A phenylalanine in a loop of the target, a PilZ domain-containing protein from unclassified Gammaproteobacteria, marks one side of the site described here. Beside it lies a helix bearing both hydrophobic and charged side chains. The binder is a 67-residue minibinder. Nothing here was measured: every structure and every effect on binding comes from computational prediction.

Target sequence: MPATPGVQRQIAFVSTLPAEHYHQLELLLFFNGRQDRVRNGIVTAIDRYGPPEILVEGKTLRVRVAGPTEAQCLFAIEREGKASRPIGVILYLRDSFERITVLHLVIDEAYAAGGPRARYNLLLRLVQAVRRVARCTSGIRHVELLYSQHRPRAAFA

Starting binder sequence: MKRRLSKRALWWFMRRWRGRRFKDRRTYRFAIRILEDFLENTDLTDEERRQVEALIRRLERRMREVA

Computed backbone of the complex, before any changes:
């Protein structure tokens, strides 16, 4: 019986997830120890805009924040054969006429720098997806990444 | 003056982590460091401080049980 070489890993970007992924999304979004370097940014985002919440709507999931400004989210899904799992989330909102702010950006550790799938550039691809939204949104002049401006030394101090 | 973190965010983390067991020590360290940031940067009553410190001790115990 031959092993099937080349089961191809595909990455899709979607606005909702099937509800079966709830636990995996929860772990990715709330319990991801690789975000230690940006922990102050996470706390600041929650303090300023409200905590993220997974909203179950029938058989699908989305993420919102419990605050006055409506947030939008984009998920990255890894597909390999019939298996799939969430590997990234970017949560963003328009917090002024000219600005979209990314509140939370998290990716699976395999796709992070130094991981076996770092070559897929997942972090950049999620940011670029939001930049495309911004370019198509009247009045927006820039996208701010709350986390990326928060280096360990130059972060929210 | 240090930045003050809100109790709203603290209690959200407390609710999420109080009963959880994680599968790696890195996640425990992340959780503990966030709680320590709140101890340093939030105006807590003595009782509130004790609650946060108790959770930190629980997370430290659970971290030692991993591998």
């Amino acid at each position: 019986m031959p092993a099937t070489p080349g089961v191809q890993r595909q990455i899709a970007f979607v606005s909702t997830l099937p509800a079966e992924h709830y636990h995996q999304l929860e772990l990715l979004l709330f319990f991801n120890g690789r975000q230690d370097r940006v922990r102050n940014g996470i706390v600041t985002a929650i303090d300023r805009y409200g905590p993220p919440e997974i909203l179950v709507e029938g058989k699908t999931l989305r993420v919102r924040v419990a605050g006055p400004t409506e947030a939008q989210c984009l998920f990255a899904i890894e597909r390999e054969g019939k298996a799939s799992r969430p590997i990234g989330v970017i949560l963003y909102l328009r917090d002024s006429f000219e600005r979209i702010t990314v509140l939370h950006l998290v990716i699976d550790e395999a796709y992070a720098a130094g991981g076996p799938r770092a070559r897929y550039n997942l972090l950049l691809r999620l940011v670029q997806a939001v930049r495309r939204v911004a370019r198509c949104t009247s009045g927006i002049r820039h996208v701010e990444l709350l986390y990326s401006q928060h280096r360990p030394r130059a972060a929210f101090a | 003056m240090k930045r003050r973190l809100s109790k709203r965010a603290l209690w959200w983390f407390m609710r999420r982590w109080r009963g959880r067991r994680f599968k790696d020590r890195r996640t425990y360290r992340f959780a503990i460091r966030i709680l320590e940031d709140f101890l340093e940067n939030t105006d807590l009553t003595d009782e509130e401080r004790r609650q946060v410190e108790a959770l930190i001790r629980r997370l430290e115990r659970r971290m030692r049980e991993v591998a």

At the start, the binder's Arg16, Trp17, Arg20, Phe22 and Thr27 gather around that phenylalanine, target Phe31. The binder's first helix lies against target Ile46, and its second runs past target Asp36, Arg39 and Val43. Each round makes its substitutions in the best binder design so far and is compared with that design.

Round 1 combines Ser6Gln, in the binder's opening loop, with Arg33Phe, in its second helix. Predicted affinity falls, and both are discarded. Ser6 hydrogen-bonds to target Asp47, while Arg33 forms a salt bridge with target Asp36. The variant cannot be placed reliably on the target, and either substitution could be responsible.

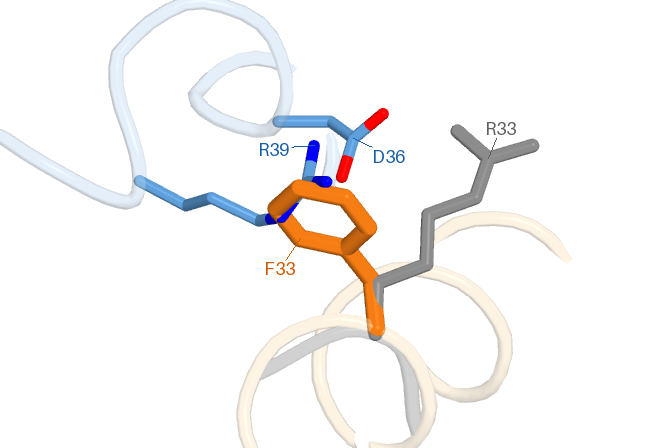
Arg33Phe near target Asp36 and Arg39, overlaid on the earlier pose, with the old side chain gray, the new one orange and target residues blue. Here and below, any dashes link polar atoms that lie close in one sampled model; the text goes by what most predictions agree on, which may be fewer bonds.

Round 2 makes Leu5Asn in the opening loop, which is predicted to boost binding and is kept. Leucine rests against target Val43, whereas asparagine only grazes Val43 and Asp47. Farther off, binder Thr27 gains a hydrogen bond to the backbone of target Phe31. The benefit may be indirect, since the local contacts do not explain it.

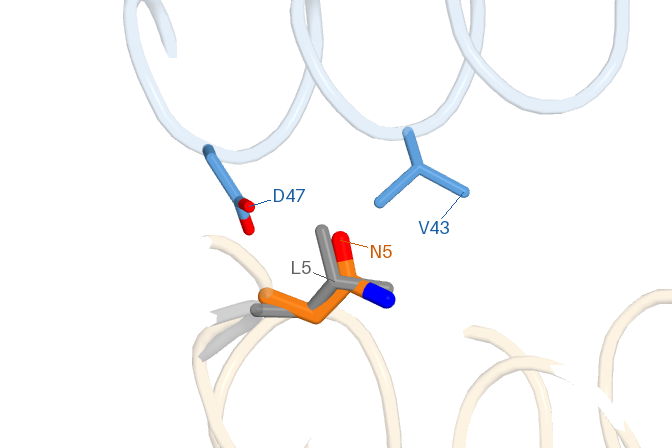
Leu5Asn with target Val43 and Asp47.

With Ser6Asp in round 3, predicted affinity falls sharply. No dependable model of the complex emerges. A carboxylate replaces the hydroxyl that bonds to target Asp47, so repulsion between acids is a likely cause.

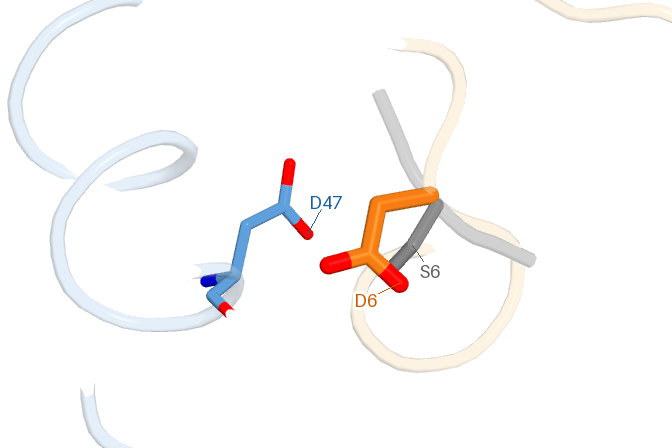
Ser6Asp beside target Asp47, overlaid on the earlier pose.

Round 4 tests Asp37Trp in the second helix, and the variant scores far below the best design so far. Aspartate forms a salt bridge with target Arg39, which a bulky, neutral indole cannot reproduce. The binding mode becomes uncertain, perhaps through both lost charge and added size.

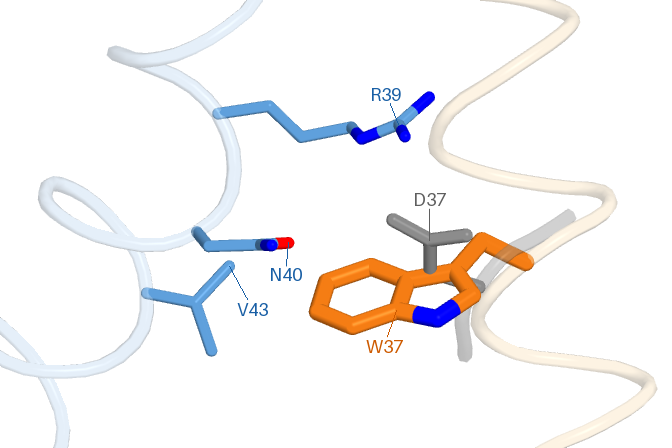
Asp37Trp with target Arg39, Asn40 and Val43.

Round 5 pairs Trp17Tyr, in the first helix, with Arg21Tyr, in the following loop. This design is predicted to bind more tightly, and both substitutions are carried forward. Tyr17 keeps an aromatic ring against target Phe31, while neither residue at position 21 makes lasting contact with the target. Binder Arg8 and Ile34 pick up packing against target Pro51 and Val43, respectively, although binder Ser6 loses its backbone hydrogen bond to Asp47. The gain cannot be assigned to either tyrosine alone.

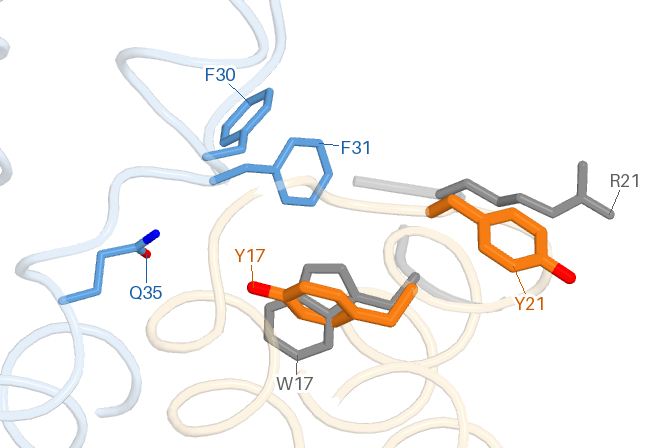
Trp17Tyr and Arg21Tyr with target Phe30, Phe31 and Gln35.

In round 6, Phe30Leu in the binder's second helix is computed to be strongly unfavorable. The phenyl ring lies across target Gln35, Asp36, Arg39 and Ile42, and with leucine the complex is no longer modelled with confidence. Covering this patch probably takes a broad, flat side chain.

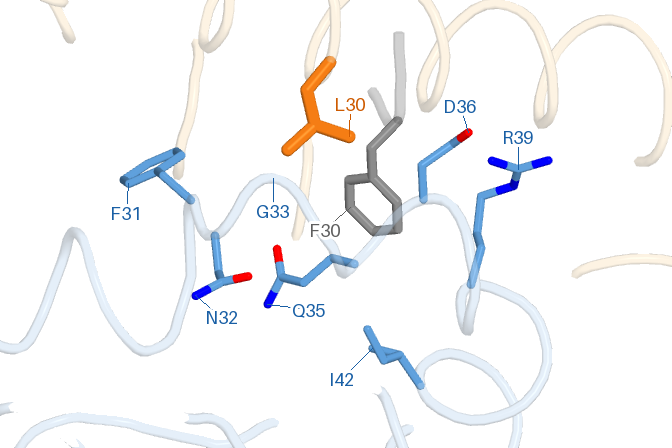
Binder Phe30Leu with target Gln35, Asp36, Arg39, Ile42 and neighboring residues.

Round 7 introduces Phe13Trp in the first helix, and predicted affinity falls steeply. Phenylalanine sits against target Val43 and Ile46, whereas the tryptophan variant finds no convincing placement. The space seems to suit a phenyl ring better than the larger indole.

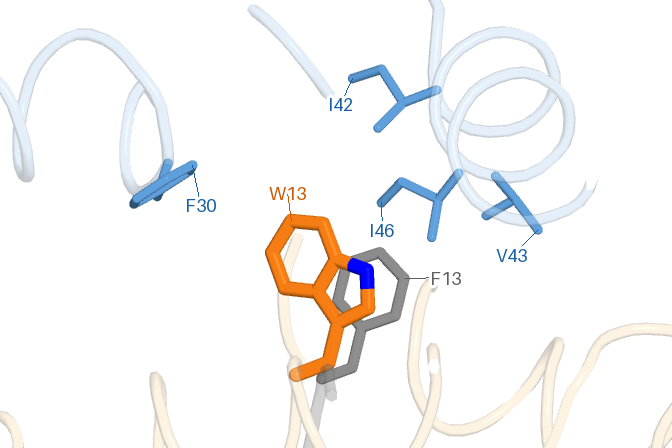
Phe13Trp with target Phe30, Ile42, Val43 and Ile46.

Round 8 joins Arg8Lys, in the first helix, to Phe30Tyr. Predicted affinity is essentially unchanged, and the pair is not adopted. Lysine gives up arginine's packing on target Pro51 and its hydrogen bond to the Ala66 backbone. Tyrosine still covers target Gln35, Asp36 and Arg39, but trades Ile42 for Gly33. Its tolerance here fits a preference for an aromatic ring, although opposing effects could be cancelling.

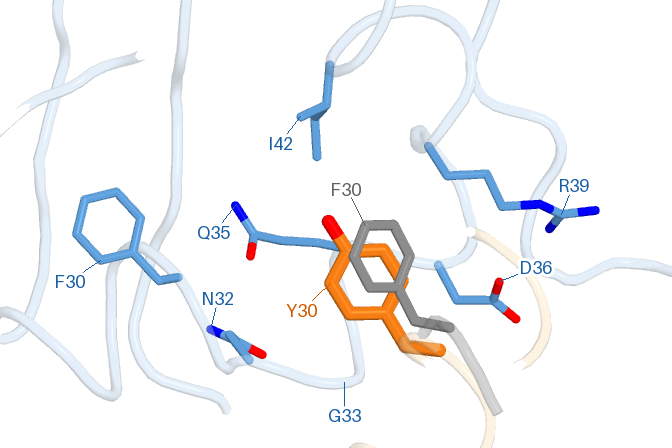
Binder Phe30Tyr with target Gly33, Gln35, Asp36, Arg39, Ile42 and neighboring residues.

Round 9 makes Arg8Met together with Arg26Gln in the second helix, and the result is predicted to bind more weakly. Met8 touches target Ile46 and Pro51 but cannot make the hydrogen bond to Ala66. Gln26 lies against target Gly33 and Arg34, easing the like-charge encounter with Arg34 but forfeiting a salt bridge to Glu109. The lost polar interactions may outweigh the new packing, though the two effects are not separated.

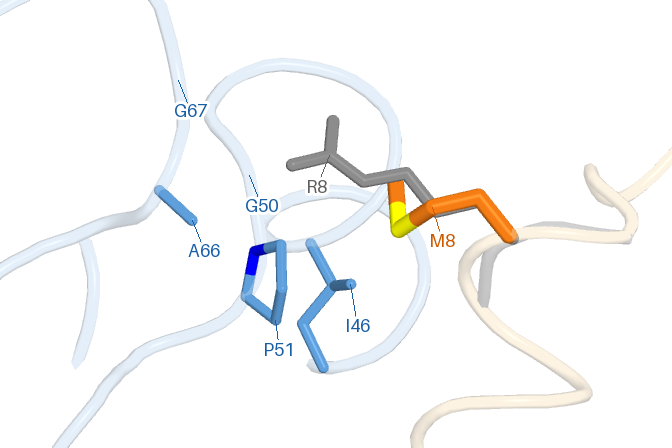
Arg8Met with target Ile46, Gly50, Pro51, Ala66 and Gly67.

Arg8Ile and Trp12Ile, both in the first helix, are predicted to diminish binding greatly in round 10. Trp12 spans target Phe30, Ile46, Pro51 and Pro52, a surface that a short, branched side chain is unlikely to cover. Ile8 also lacks arginine's hydrogen-bonding group. The model yields no trustworthy arrangement, and the share due to each substitution is unknown.

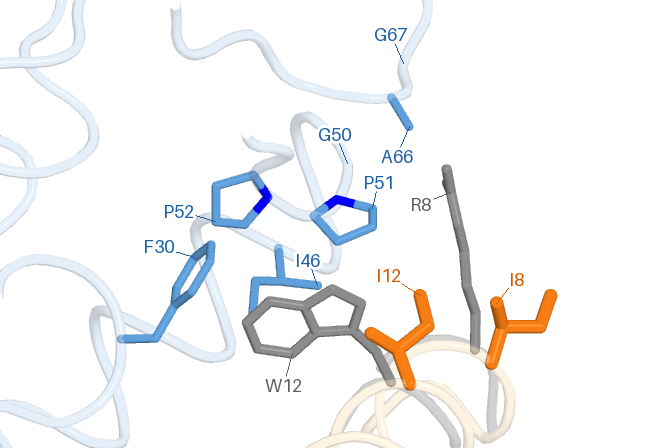
Arg8Ile and Trp12Ile near target Phe30, Ile46, Pro51, Pro52 and Ala66, overlaid on the earlier pose.

Round 11 tries Phe22Leu in the loop between the first two helices, and it scores below the best design so far. Leucine still reaches target Phe31, so the contacts offer little explanation. An aromatic ring may simply be the better partner for that phenylalanine.

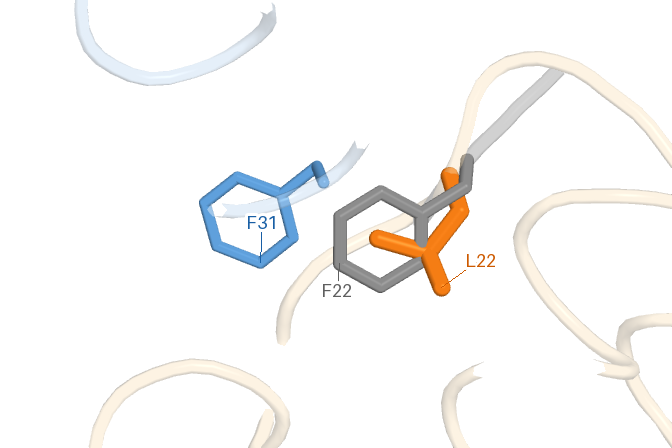
Phe22Leu with target Phe31.

Predicted affinity falls with Ser6Tyr in round 12. Tyrosine leans on target Val43 and no longer hydrogen-bonds to Asp47. Together with the glutamine and aspartate variants, this suggests that the position suits a small, neutral hydrogen-bond donor.

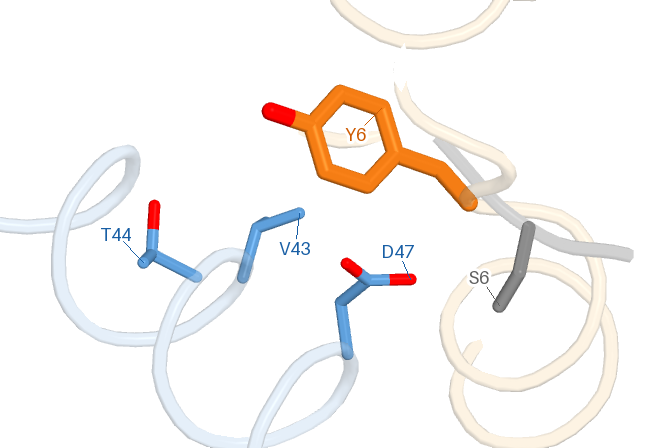
Ser6Tyr with target Val43, Thr44 and Asp47.

Round 13 combines Phe13Leu with Arg26Asn and is computed to be highly unfavorable. Leucine offers target Val43 and Ile46 less surface than phenylalanine does, and asparagine cannot form the salt bridge to target Glu109. Either loss might matter, but the modelled complex is too uncertain to tell.

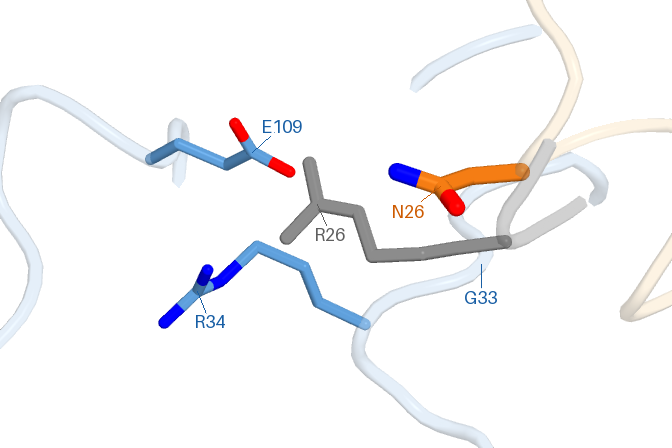
Arg26Asn with target Gly33, Arg34 and Glu109.

Round 14 makes Arg33Glu, and the variant is predicted to bind much more weakly. Arginine pairs with target Asp36 while sitting near the like charge of target Arg39. Glutamate reverses this, pairing with Arg39 but crowding Asp36 with negative charge. Binder Phe30 also loses touch with target Ile42. The interaction with Asp36 appears the more valuable.

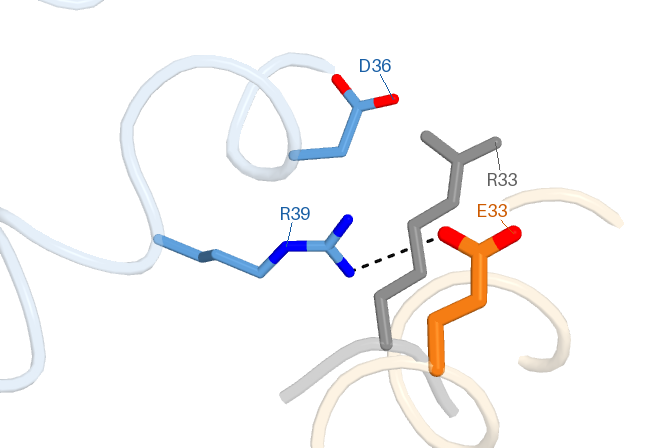
Arg33Glu with target Asp36 and Arg39.

In round 15, Arg33His makes predicted affinity rise markedly, and it is retained. Histidine hydrogen-bonds to target Asp36 and rests against both Asp36 and Arg39, while binder Asp37 adds packing to its salt bridge with Arg39. A mostly neutral imidazole can plausibly engage the acid without repelling either neighbor. Phenylalanine, tried only in combination, is also neutral but cannot supply that bond.

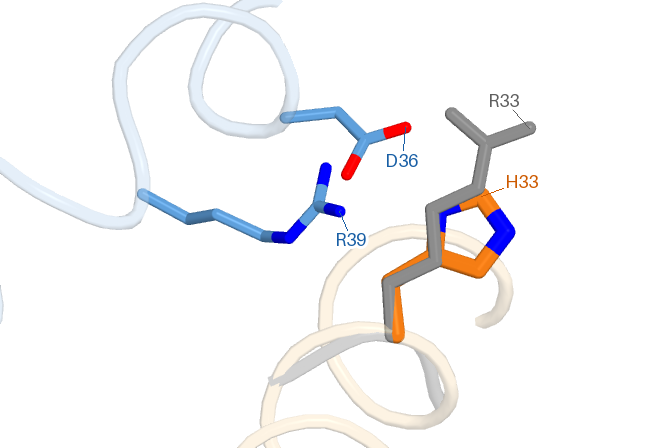
Arg33His with target Asp36 and Arg39.

Round 16 places Asp24Phe in the loop before the second helix, and it scores well below the best design so far. The substitution removes a negative charge near target Glu109, but the ring scarcely meets that residue. Binder Phe30 exchanges its contact with target Ile42 for one with Gly33. The local contacts do not account for the loss; aspartate may help shape the loop or cap the helix.

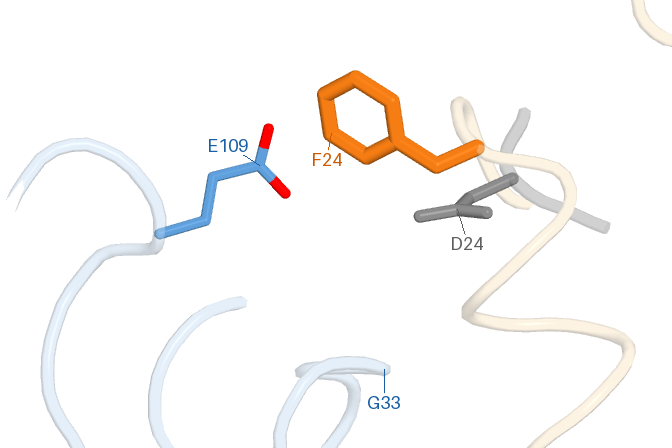
Asp24Phe with target Gly33 and Glu109.

Round 17 couples Phe22Leu with Thr27Asn in the second helix, a pairing predicted to diminish binding severely. Phe22 and Thr27 both press against target Phe31, and Thr27 also hydrogen-bonds to its backbone. The variant has no well-defined position on the target. Phe22Leu alone cost less in an earlier design, so Thr27Asn probably adds to the penalty.

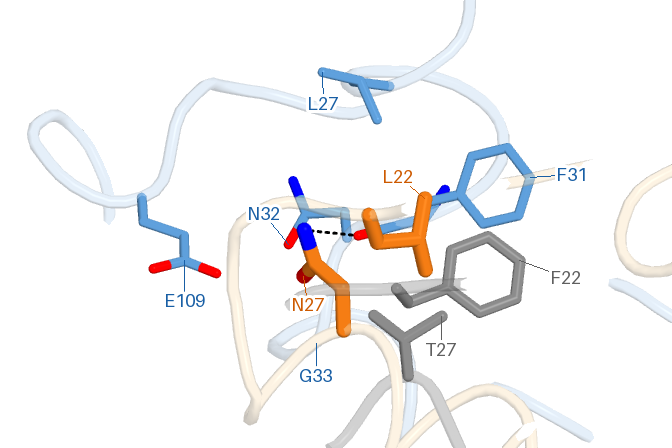
Thr27Asn and Phe22Leu with target Leu27, Phe31, Asn32, Gly33 and Glu109.

The best design overall comes from round 15 and carries Leu5Asn, Trp17Tyr, Arg21Tyr and Arg33His. Its interface is modelled confidently, and it is predicted to bind far more tightly than the starting design.

Final binder sequence: MKRRNSKRALWWFMRRYRGRYFKDRRTYRFAIHILEDFLENTDLTDEERRQVEALIRRLERRMREVA

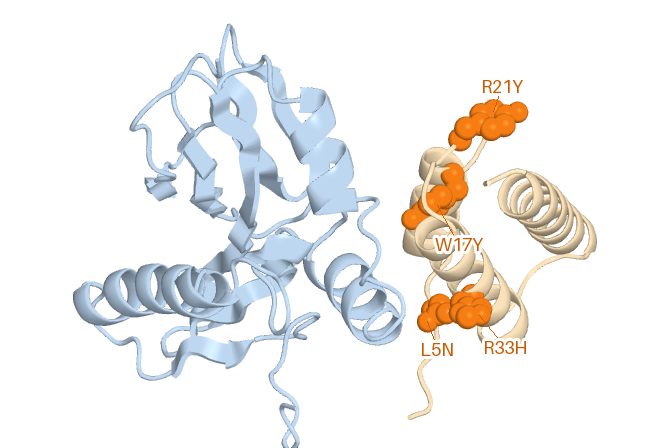
The final complex, with the target pale blue, the binder pale orange and side chains that differ from the start as orange spheres.

The predictions favor a binder that meets this target with closely fitted aromatic rings. These are binder Phe13 against target Val43 and Ile46, binder Tyr17 and Phe22 against target Phe31, and binder Phe30, or possibly tyrosine, across target Gln35, Asp36 and Arg39. Binder Trp12 over target Pro51 and Pro52 also appears important, though it was never changed alone.

Among polar positions, the predictions favor binder Ser6 for target Asp47, neutral His33 for target Asp36, and acidic Asp37 for target Arg39. They favor keeping binder Asp24 and, on evidence from paired substitutions only, Arg26 near target Glu109 and Thr27 at the Phe31 backbone. They disfavor acids at binder positions 6 and 33, which face target aspartates, leucine in place of the rings at 22 and 30, and added bulk at 6, 13, 24 and 37.